The target is human acetyl-coenzyme A thioesterase (ACOT12).

Target sequence: CIHWDISKQASLSDSNVEALKKLAAKRGWEVTSTVEKIKIYTLEEHDVLSVWVEKHVGSPAHLAYRLLSDFTKRPLWDPHFVSCEVIDWVSEDDQLYHITCPILNDDKPKDLVVLVSRRKPLKDGNTYTVAVKSVILPSVPPSPQYIRSEIICAGFLIHAIDSNSCIVSYFNHMSASILPYFAGNLGGWSKSIEETAASCIQFLENPPDD

Starting antibody Fv, each chain numbered sequentially: VH: EVQLVESGAEVKKPGSSVKVSCKASGYTFYMYDISWVRQAPGQGLEWMGSIIWLLDIANYAQKFQGRVTITADESTSTAYMELSSLRSEDTAVYYCARDTRDVAGYDAFDIWGQGTTVTVSS VL: QSALTQPASVSGSLGQSVTISCTGTSSDVGGYKKVHWYQQHPGKAPNLMIYDVSKRPGVSNRFSGSKSGNTASLTISGLQAEDEADYYCQSPTSSRTDVFGGGTKLTVL

Here is the predicted structure of the unmutated complex.
Amino acid sequence: CIHWDISKQASLSDSNVEALKKLAAKRGWEVTSTVEKIKIYTLEEHDVLSVWVEKHVGSPAHLAYRLLSDFTKRPLWDPHFVSCEVIDWVSEDDQLYHITCPILNDDKPKDLVVLVSRRKPLKDGNTYTVAVKSVILPSVPPSPQYIRSEIICAGFLIHAIDSNSCIVSYFNHMSASILPYFAGNLGGWSKSIEETAASCIQFLENPPDD
Amino acid sequence: EVQLVESGAEVKKPGSSVKVSCKASGYTFYMYDISWVRQAPGQGLEWMGSIIWLLDIANYAQKFQGRVTITADESTSTAYMELSSLRSEDTAVYYCARDTRDVAGYDAFDIWGQGTTVTVSS
Amino acid sequence: QSALTQPASVSGSLGQSVTISCTGTSSDVGGYKKVHWYQQHPGKAPNLMIYDVSKRPGVSNRFSGSKSGNTASLTISGLQAEDEADYYCQSPTSSRTDVFGGGTKLTVL
Repeated sequence: CIHWDISKQASLSDSNVEALKKLAAKRGWEVTSTVEKIKIYTLEEHDVLSVWVEKHVGSPAHLAYRLLSDFTKRPLWDPHFVSCEVIDWVSEDDQLYHITCPILNDDKPKDLVVLVSRRKPLKDGNTYTVAVKSVILPSVPPSPQYIRSEIICAGFLIHAIDSNSCIVSYFNHMSASILPYFAGNLGGWSKSIEETAASCIQFLENPPDD
Repeated sequence: EVQLVESGAEVKKPGSSVKVSCKASGYTFYMYDISWVRQAPGQGLEWMGSIIWLLDIANYAQKFQGRVTITADESTSTAYMELSSLRSEDTAVYYCARDTRDVAGYDAFDIWGQGTTVTVSS
Repeated sequence: QSALTQPASVSGSLGQSVTISCTGTSSDVGGYKKVHWYQQHPGKAPNLMIYDVSKRPGVSNRFSGSKSGNTASLTISGLQAEDEADYYCQSPTSSRTDVFGGGTKLTVL
């Protein structure tokens, strides 16, 4: 887990984005579910399970990017998030968040401190990036109220297809400490992942009024 | 018909760059990736890198990091591989290949270009 | 990135069977279940023969693939003169890079 250091903000931001792109570019992803508009892949490496959820969304890519990069809106569609609060607006493209999660198999809820880094497409590209990685932030130490957990690498890659549609790909490289949260019965987790993906599509196609 | 057509042979001086194109036809372009593989005379196949259209990600073999750039233009269904700071050992045939990543769960190269011979000589 | 080990050459008589091995590690062949095989005749581009354990449509049933542990195998039965070629295995690594074996020259006696 990376210690947050404001003097290295740019390199940490780039490293966050690069980690997501490297995860997304891995080979050996296996299709475990295909339903209308949603395809789920898994990748097993030693004792780590990574997930790739591909969603076909009837919404402009730039809108999906804006909505998904604002983690304060994440609890509106993702039941795995109870609250997401901004700790620091580091830059236009990077924010630190404190995230709380519901109680599942433990006596205490989990929390996270994450760096969210975002990128618009390069001049000739069509893909937006929202990368998420846990960081150690001394001003927000672990507390007895929560089990401090870690996201190794997660995020969204959003590829424009046309002016009104995009493909939203979610990736999550789960650590051993968060693995039971996602890894149980694969059939059961696959269905839960499908329902969360469907909720994401609905959210992006019918965003709340702001 | 599914085809990958590469640009013509090139003769280059050491220290220069070469950019090889790969025009795809006969299939939905963004559904497949493109990989680049080279073969020096009398040698085996050497993977150089790939581009994932839907994710705008290029991934490179460590040997070529810093010298190779792989790009794509979806509007023309064309992939490009540019290799800089050329040396005599870069003399090889350069192939583009269609990658079946994420189609039925395979990661194979099912369609290959005809190859572009690049000769680096002083 | 790890290299895949293939014998430099194998030979077999017309009508017989030959097996070409491809040995990697737990992070490629053993860690990723799919290993693919390509045939290359002189002066030609490689041709995909086997993806995972399945032959590509249009490829003779004489070609079959298998895998056990960190080793994949290509078996060619009923050898014919046109089978004389170079054969390459390929297995992606966990780091999303592809690795080819060094190649095996098949000579048909």

All structures and binding effects described here are computed, not measured.

The first candidate, heavy L55D, is far less likely to bind, by the model. In CDR-H2, the leucine rests against target A24 and L157, whereas with aspartate the antibody cannot be placed reliably. Burying a charge on this nonpolar patch is probably too costly. The starting design remains the parent sequence.

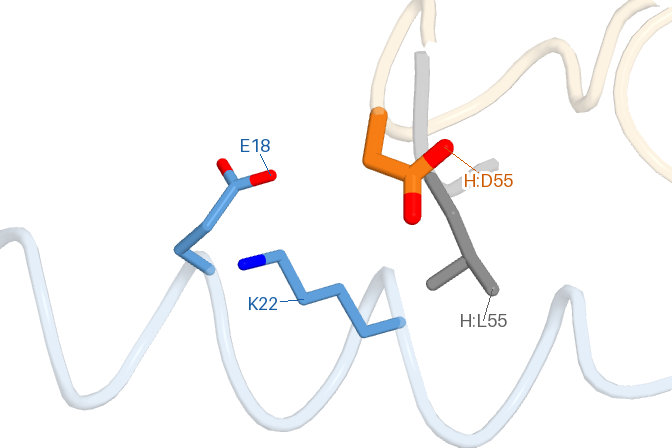
Heavy L55D near target E18 and K22, with the old binder overlaid on the new pose (old side chain gray, new orange, target residues blue). Dashes in these pictures mark polar contacts in a single prediction; the text goes by what most predictions agree on, which may be fewer bonds.

With heavy L55F, computed binding goes up sharply. Phenylalanine keeps the contacts with target A24 and L157 and also reaches W52, S169 and F171. The larger ring appears to fill a hydrophobic pocket between the target's helix and strands, outweighing a lost hydrogen bond from heavy R101 to the target A24 backbone. This candidate becomes the parent sequence.

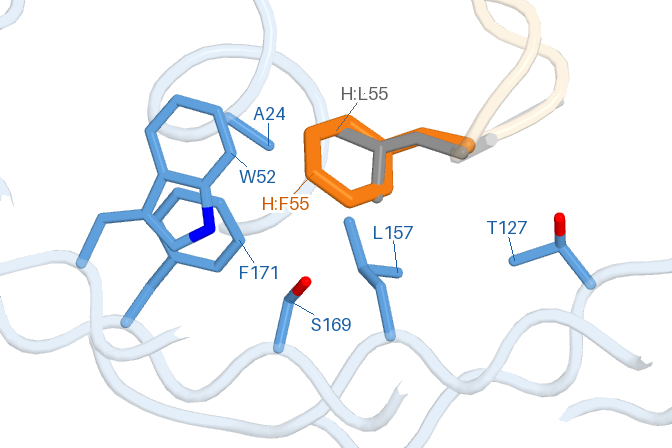
Heavy L55F with target A24, W52, T127, L157, S169 and F171.

Heavy A104G/D107T, in CDR-H3, is predicted to be tolerated, without benefit. Glycine gives up alanine's glancing contact with target V31. Threonine still lies against target R27 but lacks aspartate's hydrogen bond to the G28 backbone. New contacts, including a salt bridge from heavy D33 to target R27, may compensate. Neither substitution is kept.

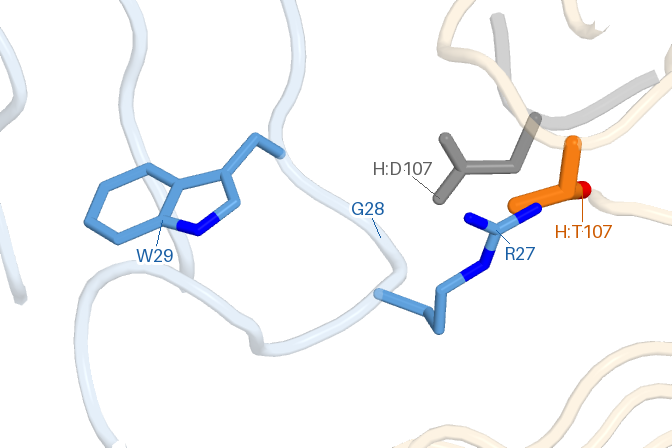
Heavy D107T with target R27, G28 and W29.

Light S94E leaves computed binding about level. The CDR-L3 serine hydrogen-bonds to target E45, while glutamate, which shares that residue's charge, finds no lasting partner. Gains elsewhere, such as heavy I57 meeting target A25, may balance the loss. The parent sequence stands.

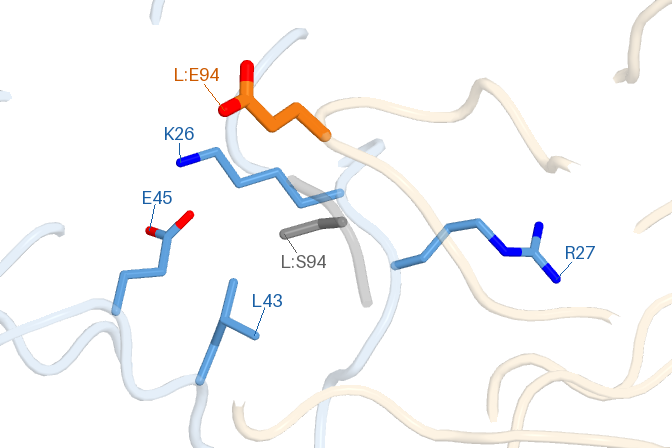
Light S94E with target K26, R27, L43 and E45.

The candidate heavy A104N/F109D is about as likely to bind as the parent sequence, by the model. In CDR-H3, alanine grazes target V31 and phenylalanine leans on target R27, but neither replacement holds a contact. Heavy S50 gains a hydrogen bond to that arginine, suggesting that other partners can stand in for the ring. The pair is set aside.

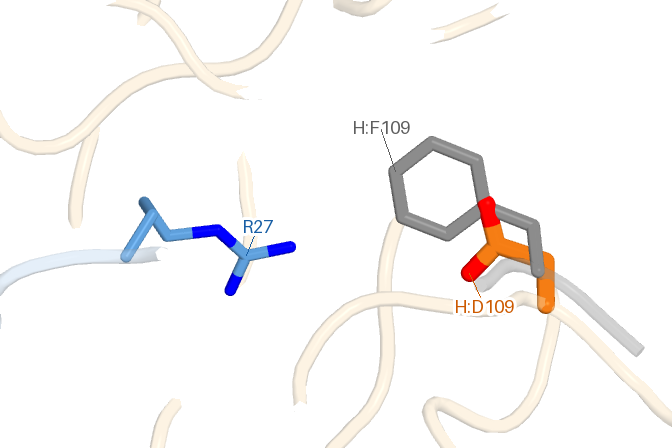
Heavy F109D with target R27.

Heavy V103S/A104S is a better predicted binder. Beforehand, these CDR-H3 residues only skim target K39 and V31, respectively. Afterward, heavy S103 brushes target E30 and V31, and heavy S104 has no persistent contact. Small polar side chains may suit this part of the loop, but the contacts do not explain the gain, and neither serine can be credited alone. Both enter the parent sequence.

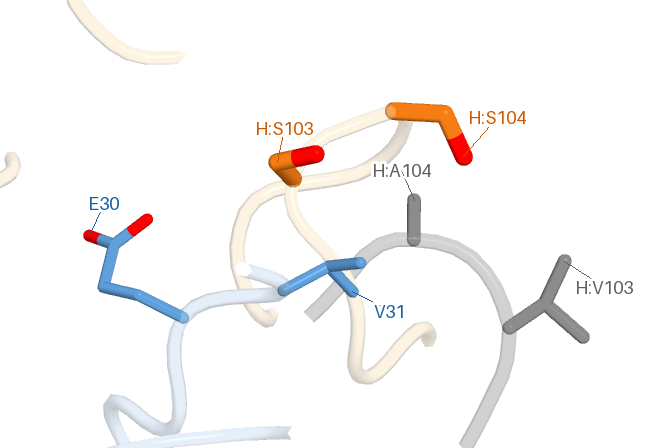
Heavy V103S/A104S with target E30 and V31, the old binder overlaid on the new pose.

Heavy F55D is predicted to be severely damaging. The ring's packing against target A24, W52, L157, S169 and F171 is forfeited, and no dependable binding arrangement emerges. Aspartate fares as poorly in place of phenylalanine as in place of leucine, which points to a hydrophobic anchor at this position. Phenylalanine stays.

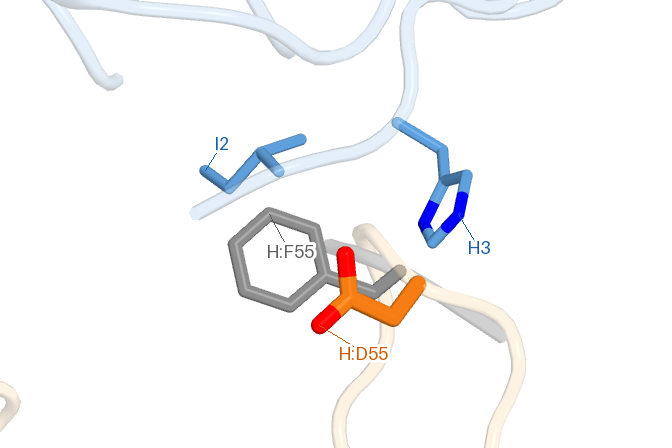
Heavy F55D with target I2 and H3, the old binder overlaid on the new pose.

With heavy W53E, computed binding goes up. Tryptophan and glutamate both make only marginal contact with target T127 and H159, so direct interactions offer no clear reason. One possibility is that a bulky ring with little to bury against is less suitable at this CDR-H2 position than a readily hydrated carboxylate. The substitution is carried forward.

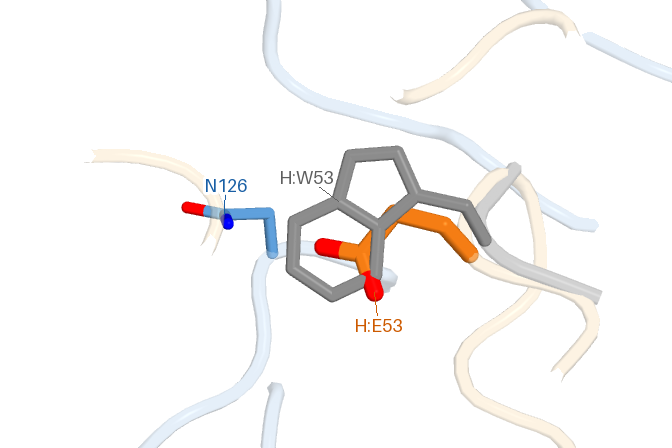
Heavy W53E with target N126.

Heavy M31I, in CDR-H1, makes neither a better nor a poorer predicted binder. Methionine reaches target I167, a contact that the shorter, branched isoleucine does not sustain. New hydrogen bonds may offset this, linking heavy S104 to target K39 and light Y32 to the backbone of target E44 and E45. The parent sequence keeps methionine.

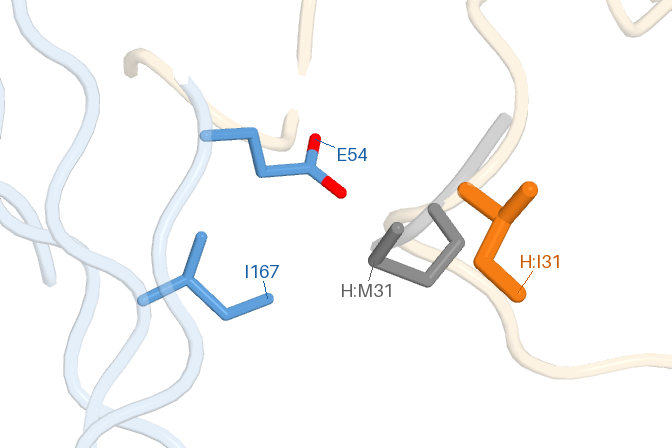
Heavy M31I with target E54 and I167.

The substitution heavy S104W makes the antibody less likely to bind, by the model. Serine here lies just within reach of target V31, while tryptophan settles against nothing on the target. Heavy Y106 and F109 gain packing, but the heavy D107 backbone loses its hydrogen bond to target R27, and light K34 loses its salt bridge to target E30. Since the smaller residues tried here are accommodated, the indole's bulk may displace the loop. Serine is retained.

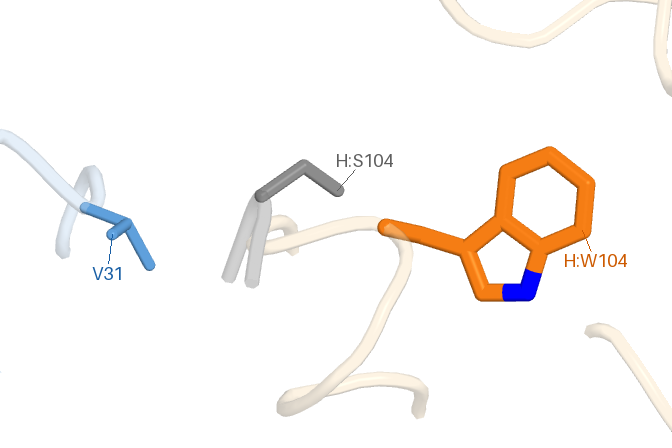
Heavy S104W with target V31.

Light P92Y is predicted to be slightly advantageous. Both residues sit against target R27 from CDR-L3, though tyrosine offers an aromatic face, a common partner for arginine. The backbones of heavy T100 and light S94 also gain hydrogen bonds to target R27 and K26, respectively, and light Y32 meets target E45. The small benefit may be spread across these contacts. Tyrosine joins the parent sequence.

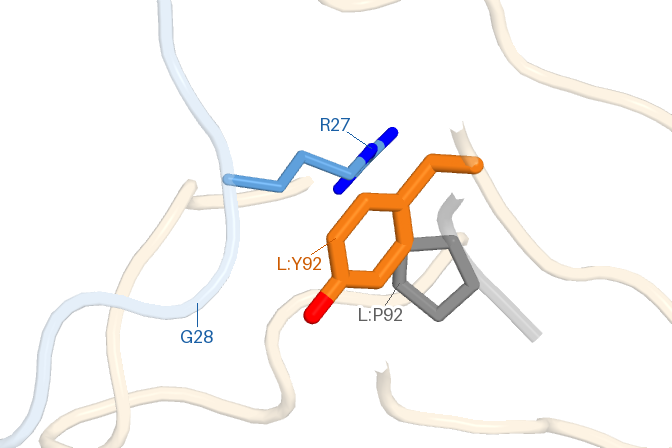
Light P92Y with target R27 and G28.

For heavy T100D, computed binding hardly moves. The CDR-H3 threonine hydrogen-bonds to target R27 through its backbone, whereas aspartate forms no stable contact despite its complementary charge. Neighboring heavy R101 trades packing along target A25, K26 and R27 for a hydrogen bond to the K26 backbone, and added packing by heavy M31 and I57 may even the balance. The substitution is not adopted.

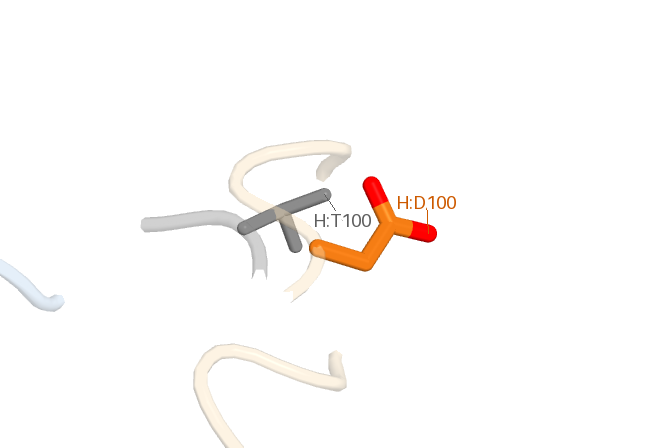
Heavy T100D, with no target residue close enough to be drawn.

Heavy F109W is predicted to be tolerated but brings no advantage. Either ring makes only faint contact with target R27. Together with the earlier aspartate candidate, this suggests that the interface depends little on this CDR-H3 side chain. The parent sequence is unchanged.

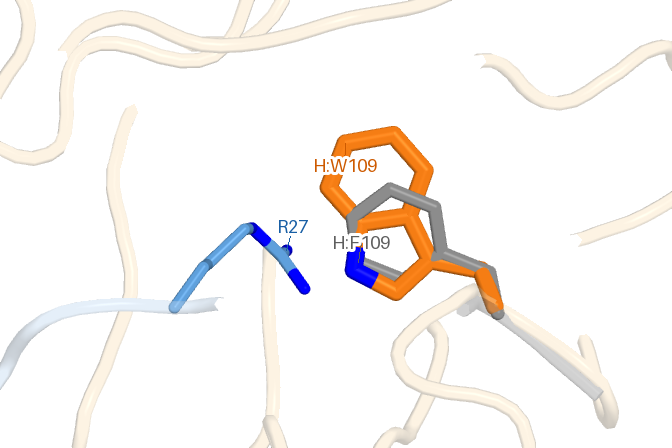
Heavy F109W with target R27.

Light K34N gives a comparable predicted binder. The CDR-L1 lysine forms a salt bridge with target E30, and the shorter, neutral asparagine has no regular partner. That ion pair may be worth little once the cost of shedding water is paid, or new packing, such as heavy R101 against target W52, may replace it. Lysine remains.

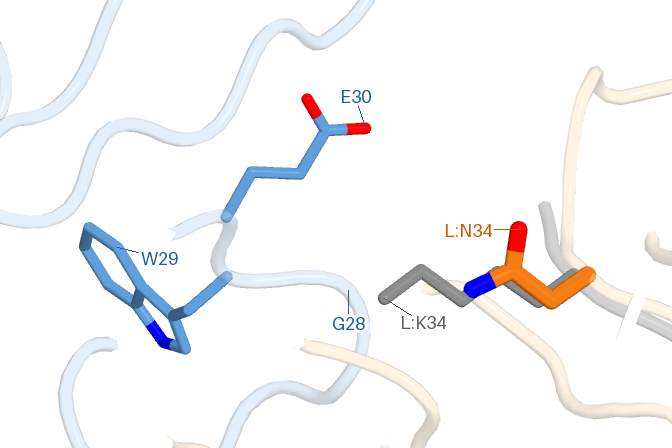
Light K34N with target G28, W29 and E30.

The best design overall combines heavy W53E/L55F/V103S/A104S with light P92Y. It is a far better predicted binder than the start, and its interface is modelled with confidence.

Its sequence is: VH: EVQLVESGAEVKKPGSSVKVSCKASGYTFYMYDISWVRQAPGQGLEWMGSIIELFDIANYAQKFQGRVTITADESTSTAYMELSSLRSEDTAVYYCARDTRDSSGYDAFDIWGQGTTVTVSS VL: QSALTQPASVSGSLGQSVTISCTGTSSDVGGYKKVHWYQQHPGKAPNLMIYDVSKRPGVSNRFSGSKSGNTASLTISGLQAEDEADYYCQSYTSSRTDVFGGGTKLTVL

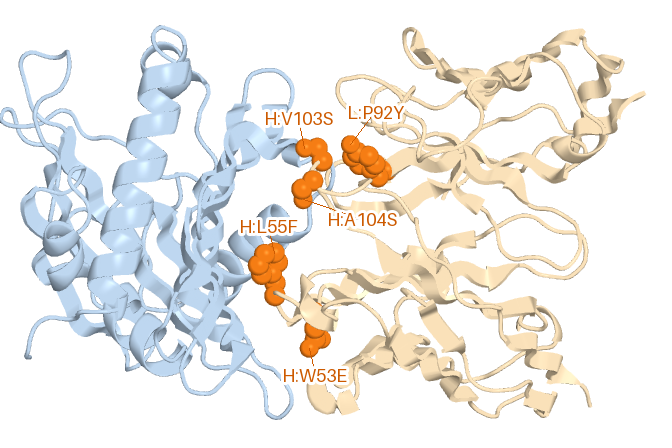
The whole final complex, with the target pale blue, the binder pale orange and the side chains that differ from the start shown as orange spheres.

Against this target, the predictions favor above all a hydrophobic side chain at heavy 55, with phenylalanine well ahead of leucine in the pocket formed by target A24, W52, L157, S169 and F171. Beside it in the final model, heavy L54 lies against target H159 and I167, and heavy D56 hydrogen-bonds to target N126 and T127, although neither position is varied here.

A second center is target R27, surrounded by salt bridges from heavy D99, heavy D107 and light D98, with tyrosine slightly preferred to proline at light 92. Several individual contacts around this arginine appear replaceable. The predictions also favor glutamate over tryptophan at heavy 53 and a pair of serines at heavy 103 and 104, the first of which hydrogen-bonds along the target strand from W29 to V31 in the final model. What they argue against is a bulky ring at heavy 104 and, most strongly, a negative charge at heavy 55.